Target (PIN domain-containing protein from Haloferacales): MTLVDSLPTRPLDDGEVAALNRSDAVELAIAVDDDDTPTDAVLLATASWVKALLLTDDGWEVVETVSLDDVERYEALRVCEETVRDARADE

Starting minibinder (90 residues): SANDYYVEFKRPDLQEMLDELKAEMAKYPDEGSKEWKSLGFVHYVLRRIFLRNRGKSTIRVPYKTIRFMLPSAFFRRLLRRQGAKPKRIQ

Here is the predicted structure of the unmutated complex.
Amino acid sequence: MTLVDSLPTRPLDDGEVAALNRSDAVELAIAVDDDDTPTDAVLLATASWVKALLLTDDGWEVVETVSLDDVERYEALRVCEETVRDARADE
Amino acid sequence: SANDYYVEFKRPDLQEMLDELKAEMAKYPDEGSKEWKSLGFVHYVLRRIFLRNRGKSTIRVPYKTIRFMLPSAFFRRLLRRQGAKPKRIQ
């Protein structure tokens, strides 16, 4: 079972996020930030889900998952982005 | 592997692609339509990349990201017009 198929419930380290980014199953990895500063929020998409990851003191936390079974990819990306923006505002 | 390749755009050319995607989306007033959503997806992804690369004269898009957008016939047409070819990361 690969990392993409069974993400741990703990925050991920940088090496694990890099491995996800290189995985063939992860079709999209984009930063939420609007400049070229170090990224603290990433959206990852596979054929079946979109996830939002936010960098915390404990590592990369999955703050949202949207299944693509019932939600179009574009809409899932926007939901995940909104969750990131909301999470940042609550800091 | 696809992780070793990228497509490079001059910044003005990518801006033109974004403008053309928005213009094409305007032809589909139903935002629930498959056509509107397909174009919106491509526009969203390219816009995020464009904003992330502010200040750069050329913008590298990972080939796996390009491949993810290739189901859009409109995007394929824009790529052909640009003459966009994958380049190997050194």
């Amino acid at each position: 079972m690969t990392l993409v198929d069974s993400l741990p419930t703990r925050p991920l380290d940088d090496g694990e996020v890099a491995a996800l980014n290189r995985s063939d199953a992860v079709e999209l990895a984009i930063a939420v930030d609007d400049d070229d500063t170090p990224t603290d929020a990433v959206l990852l998409a596979t054929a079946s889900w979109v996830k939002a990851l936010l960098l915390t003191d404990d590592g990369w936390e999955v703050v949202e998952t949207v299944s693509l079974d019932d939600v179009e990819r574009y809409e899932a990306l926007r939901v995940c982005e909104e969750t990131v923006r909301d999470a940042r505002a609550d800091e | 592997s696809a992780n070793d390749y990228y497509v490079e755009f001059k910044r003005p050319d990518l801006q033109e692609m974004l403008d053309e995607l928005k213009a094409e989306m305007a032809k589909y007033p139903d935002e629930g339509s498959k056509e509107w959503k397909s174009l919106g997806f491509v526009h969203y992804v390219l816009r995020r990349i464009f904003l992330r690369n502010r200040g750069k004269s050329t913008i590298r898009v990972p080939y796996k990201t390009i491949r993810f957008m290739l189901p859009s016939a409109f995007f394929r047409r824009l790529l052909r017009r640009q003459g966009a070819k994958p380049k190997r990361i050194q």

The site has a nonpolar center, formed by target L28 and I30 on a strand and Y74 and L77 on a helix. Acidic residues surround it, including E27, E75, E81 and a loop running from D33 to D36. The binder lays helix 2 across this surface, with its F41, Y44 and V45 over the center, while helix 3 meets the strand. All structures and binding effects described here are computed, and none has been tested experimentally.

Mutations are always in the binder, and each mutant is compared with the baseline, the best design up to that point.

Changing K to Q at position 37 pushes predicted binding sharply upward. In helix 2, K37 lies against target E72 and forms a salt bridge with E75. Glutamine keeps the E72 contact, touches target Y74 and hydrogen bonds to the E75 backbone. Binder W36 and Y44 also reach target R78 and L43, respectively, so a closer fit of the helix may outweigh the lost charge pair. Q37 joins the baseline.

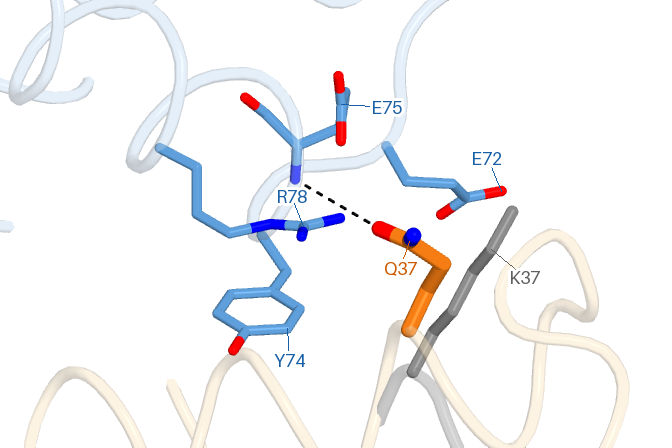
K to Q at position 37, with the old side chain gray, the new one orange, and target E72, Y74, E75 and R78 blue. These views use one predicted model apiece and draw its polar contacts as dashes; only those that persist from model to model count as bonds in the text.

The mutant with G to A at position 40 shows improved binding in the model. Glycine only grazes target Y74, whereas alanine rests its methyl group against it. Alanine also favors helices more than glycine does, so both packing and a steadier helix 2 could contribute. Further along, binder R47 gains a salt bridge with target D34. A40 is carried forward.

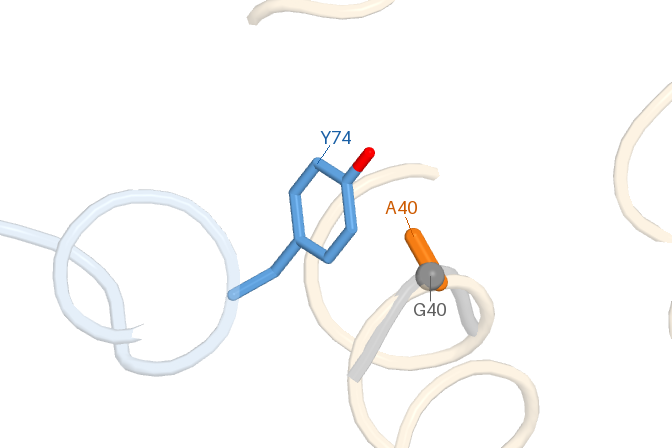
G to A at position 40, beside target Y74.

The sequence containing R to K at position 67 is predicted to bind more loosely. R67, in helix 3, forms a salt bridge with target E27, but lysine finds no lasting partner despite having the same charge. Arginine's longer reach probably matters here. The bridge from binder R47 to target D34 also disappears, and the baseline keeps R67.

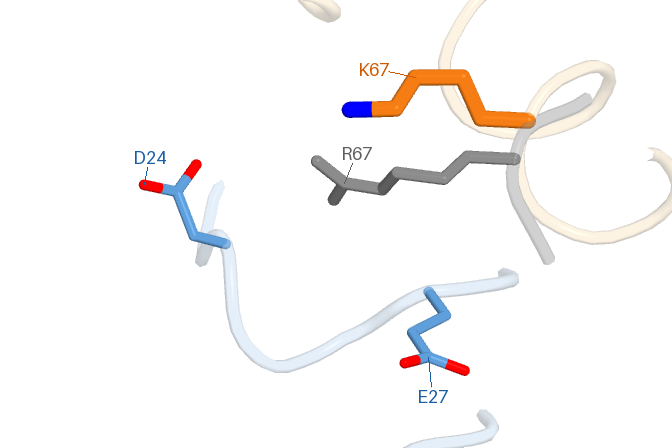
R to K at position 67, with target D24 and E27.

Together, K to V at position 34, L to R at position 51 and T to R at position 65 push computed binding steeply downward. Position 34 skims target E72 either way. R51 adds a salt bridge to the contact leucine makes with target D34, and R65 hydrogen bonds to the backbone of target A29. In the center, however, binder F41 loses target Y74, and binder Y44 loses packing against target L43 and E81. The new outer contacts may come at the expense of the central fit, though no single mutation can be blamed. None is kept.

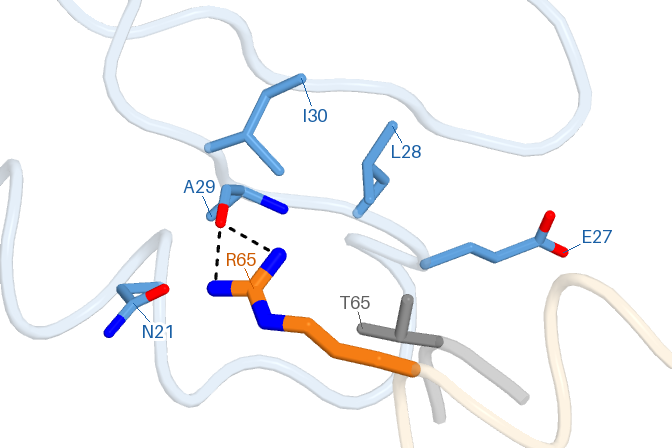
T to R at position 65, with target N21 and E27 through I30.

The mutant with A to F at position 40 shows greatly reduced predicted binding. It cannot be placed reliably on the target, so its contacts are unknown. A plausible reading is that a rigid aromatic ring does not fit where alanine meets target Y74. A40 stays.

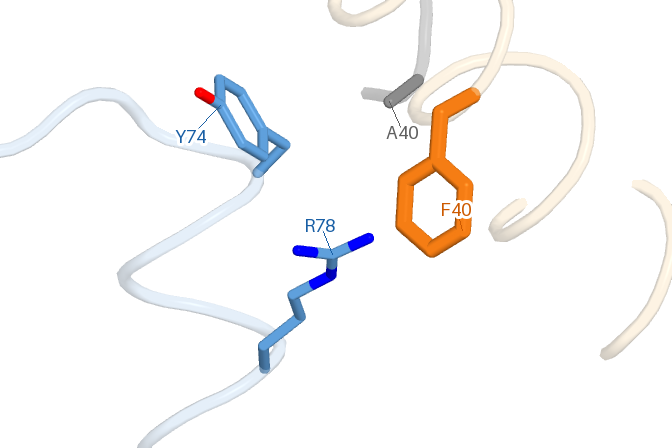
A to F at position 40, near target Y74 and R78.

With R to A at position 52, the sequence is expected to bind more loosely. From helix 2, R52 lies along target A31 and D34 through D36, hydrogen bonding to T39 and the D35 backbone. Alanine retains none of this, and binder R48 also loses its hold on target V32. The acidic loop seems to need a partner with more reach and polarity than a methyl group, and the mutation is dropped.

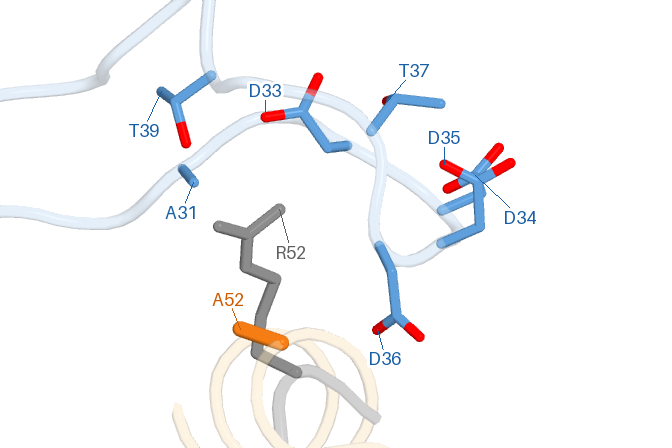
R to A at position 52, with target A31, D33 through T37, and T39.

Combining W to F at position 36, T to Y at position 65 and F to V at position 68 basically leaves predicted binding where it is. The smaller F36 loses most of the contact with target Y74. V68 still touches target E27 and L28 but gives up A45, T46 and R73. Meanwhile, Y65 packs against target E27 and L28, which threonine only brushes, and hydrogen bonds to the A29 backbone. Gains and losses may cancel, and the baseline is unchanged.

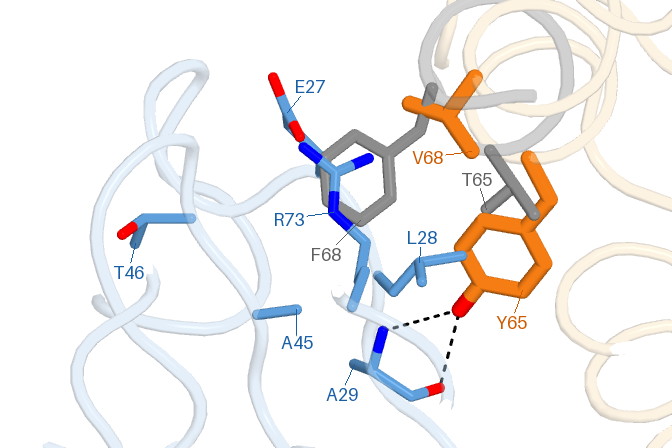
F to V at position 68 and T to Y at position 65, with target E27, L28, A29 and R73.

The mutant with Y to I at position 44, R to Y at position 52 and K to L at position 64 shows much weaker computed binding. No dependable model of the complex emerges. In the baseline, Y44 nestles among target I30, L43, Y74 and L77 and hydrogen bonds to E81. Binder R52 holds the acidic loop, and K64 bonds to the backbone of target N21, S23 and V26. Disturbing all these anchors could explain the drop, but their shares cannot be separated. The set is discarded.

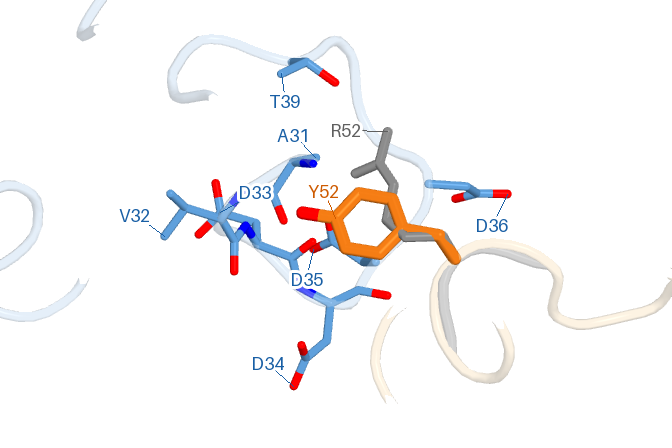
R to Y at position 52, overlaid on the baseline pose, with target A31 through D36 and T39.

The sequence containing A to L at position 2, R to H at position 52 and F to A at position 68 is predicted to bind more tightly. Position 2, in a loop, makes no stable contact before or after. H52 covers less of the acidic loop than arginine, but keeps target A31 and hydrogen bonds to D33. A68 gives up most of phenylalanine's packing. Elsewhere, binder F41 trades target Y74 for L28, and binder R54 bonds to the backbone of target D34. The binder may settle differently, but the contacts do not clearly explain the gain or assign it to one mutation. All three enter the baseline.

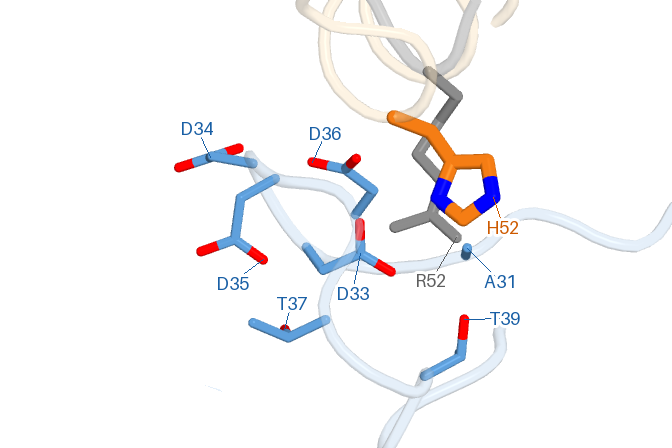
R to H at position 52, with target A31, D33 through T37, and T39.

Changing D to S at position 4 moves modeled binding neither up nor down. D4, in the binder's N-terminal loop, grazes target R22, and serine makes no consistent contact. Binder N3 stops packing against R22, while binder R48 and R54 lose their links to target D34, suggesting that these contacts count for little. D4 is retained.

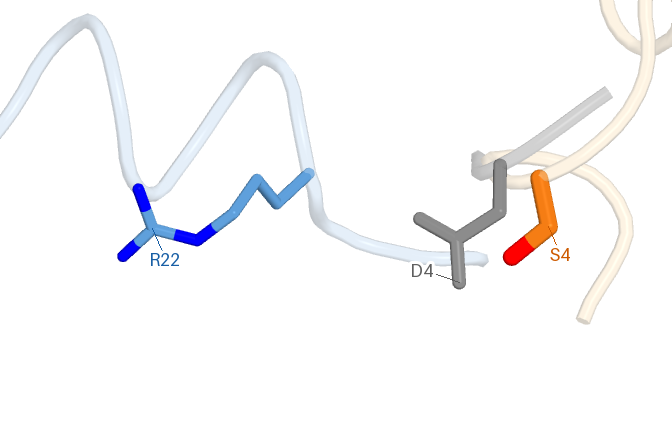
D to S at position 4, near target R22.

The mutant with Q to N at position 37 shows essentially unchanged predicted binding. The shorter amide still rests on target E72 but loses the hydrogen bond to E75. That bond appears dispensable, with either neutral amide suiting this spot. Q37 remains.

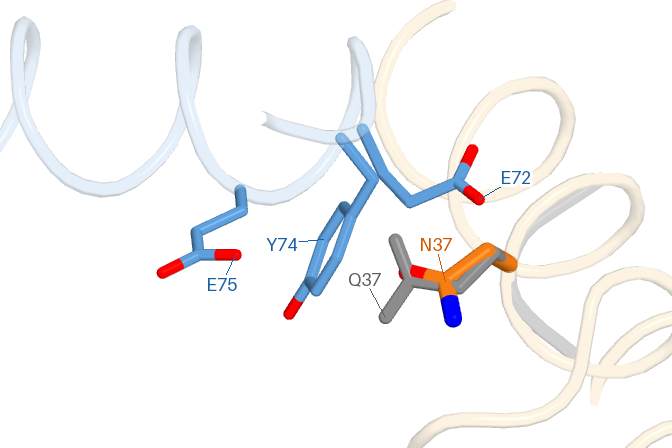
Q to N at position 37, with target E72, Y74 and E75.

The sequence containing W to I at position 36, A to V at position 40 and V to M at position 45 is expected to bind far more loosely. In the baseline, W36 and A40 both meet target Y74, and V45 meets target L28. The mutant has no trustworthy placement to compare with this. Reshaping so much of helix 2's nonpolar face may spoil the fit, though the cause is unresolved. None of these mutations is adopted.

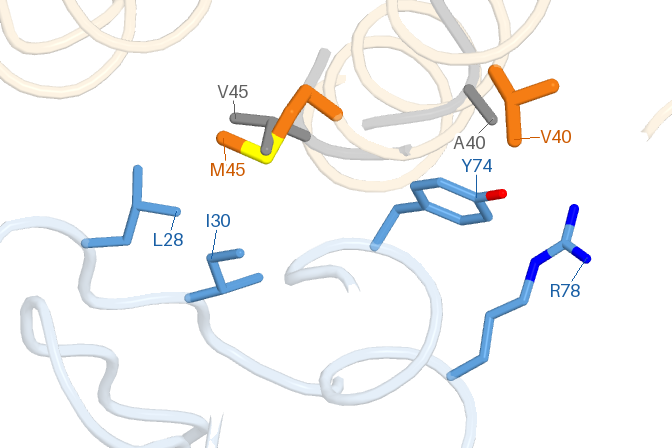
V to M at position 45 and A to V at position 40, with target L28, I30, Y74 and R78.

Basically, R to K at position 48 leaves computed binding level. Lysine preserves this helix 2 residue's packing with target I30 and its salt bridge with E81, and it still lies near the like charge of target R85. It loses the bridge to target D34 and the bond to the D33 backbone, which implies that those links are secondary. The baseline keeps R48.

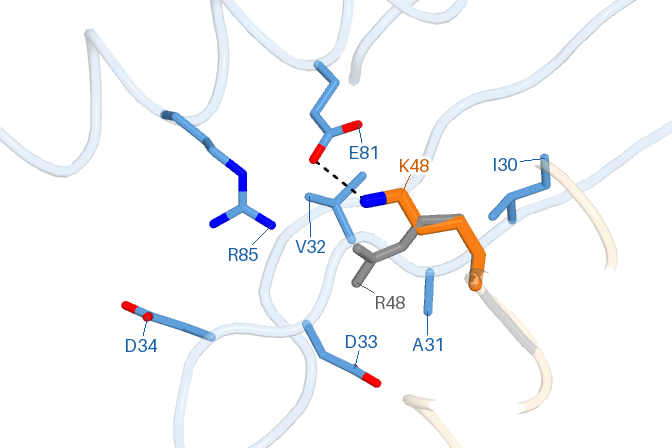
R to K at position 48, with target I30 through D34, E81 and R85.

The mutant with L to A at position 2, E to K at position 31 and V to T at position 45 shows about the same binding in the model. Neither loop position, 2 or 31, engages the target before or after. V45 sits against target L28, whereas T45 only skims L28 and I30. Threonine's similar shape may make the swap tolerable. The set is not carried forward.

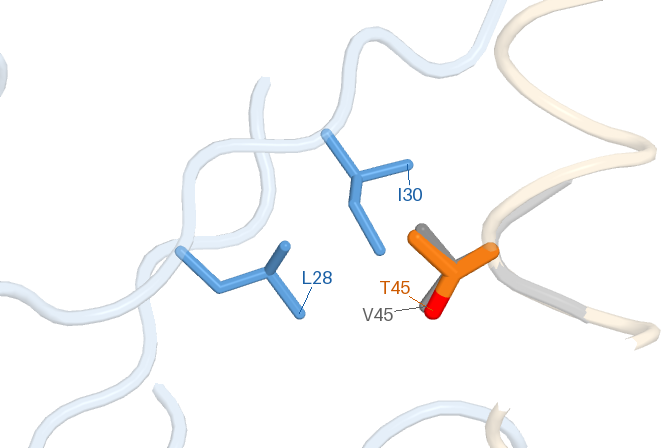
V to T at position 45, with target L28 and I30.

The sequence containing A to I at position 40 is predicted to bind about as tightly as the baseline. Both side chains lie against target Y74. There is evidently room for more than a methyl group, so phenylalanine's problem may be the size and shape of its ring, and bulk at position 40 is an unlikely sole explanation for the triple mutant containing V40. A40 stays.

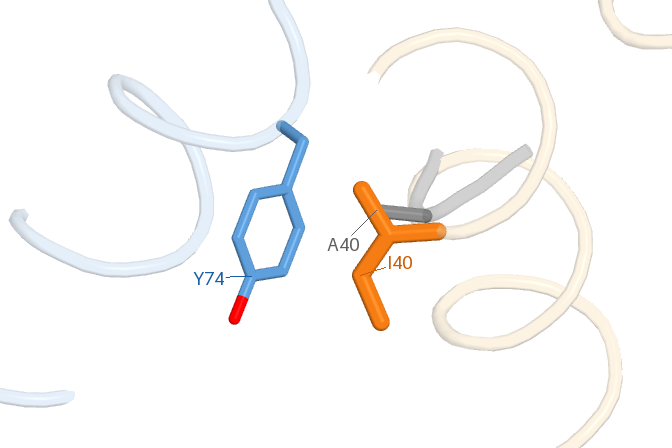
A to I at position 40, beside target Y74.

Changing L to D at position 2 does not appreciably shift predicted binding. Neither residue holds a contact with the target, which fits a loop position indifferent to side-chain chemistry. L2 remains.

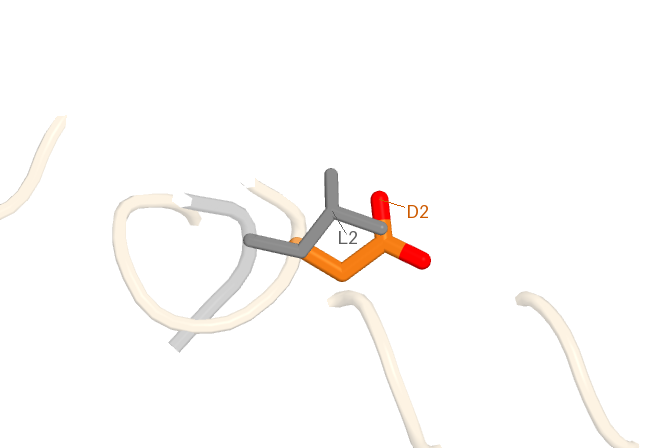
L to D at position 2, with no target residue near enough to show.

The best design overall carries L2, Q37, A40, H52 and A68, and is predicted to bind far better than the start, with a confidently modeled interface.

Final sequence: SLNDYYVEFKRPDLQEMLDELKAEMAKYPDEGSKEWQSLAFVHYVLRRIFLHNRGKSTIRVPYKTIRAMLPSAFFRRLLRRQGAKPKRIQ

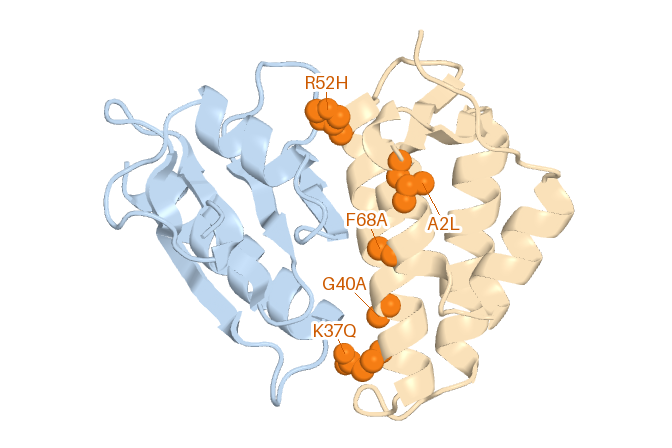
The final complex, with the target pale blue, the binder pale orange and side chains that differ from the start as orange spheres.

The predictions favor a binder whose helix 2 covers the target's nonpolar center. Binder W36 and A40 meet target Y74, binder F41 and V45 meet target L28, and binder Y44 combines broad packing with a hydrogen bond to target E81. Of these positions, only 40 is varied alone, and it favors an aliphatic side chain, alanine or isoleucine. At position 37, glutamine is strongly preferred to lysine, and asparagine serves about as well.

Around that center, the models favor arginine or lysine at position 48 facing target E81, and a hydrogen bond donor such as histidine or arginine at position 52 facing the acidic loop. In helix 3, arginine is preferred to lysine at position 67, K64 supplies bonds to the target backbone, and position 68 need not be aromatic. Loop positions 2 and 4 tolerate the changes tried. The predictions argue against glycine or phenylalanine at position 40, alanine at position 52, and the joint replacements tried at 36, 40 and 45 or at 44, 52 and 64. Although the site is acidic, added positive charge does not reliably improve predicted binding, and preserving the central packing appears to matter more.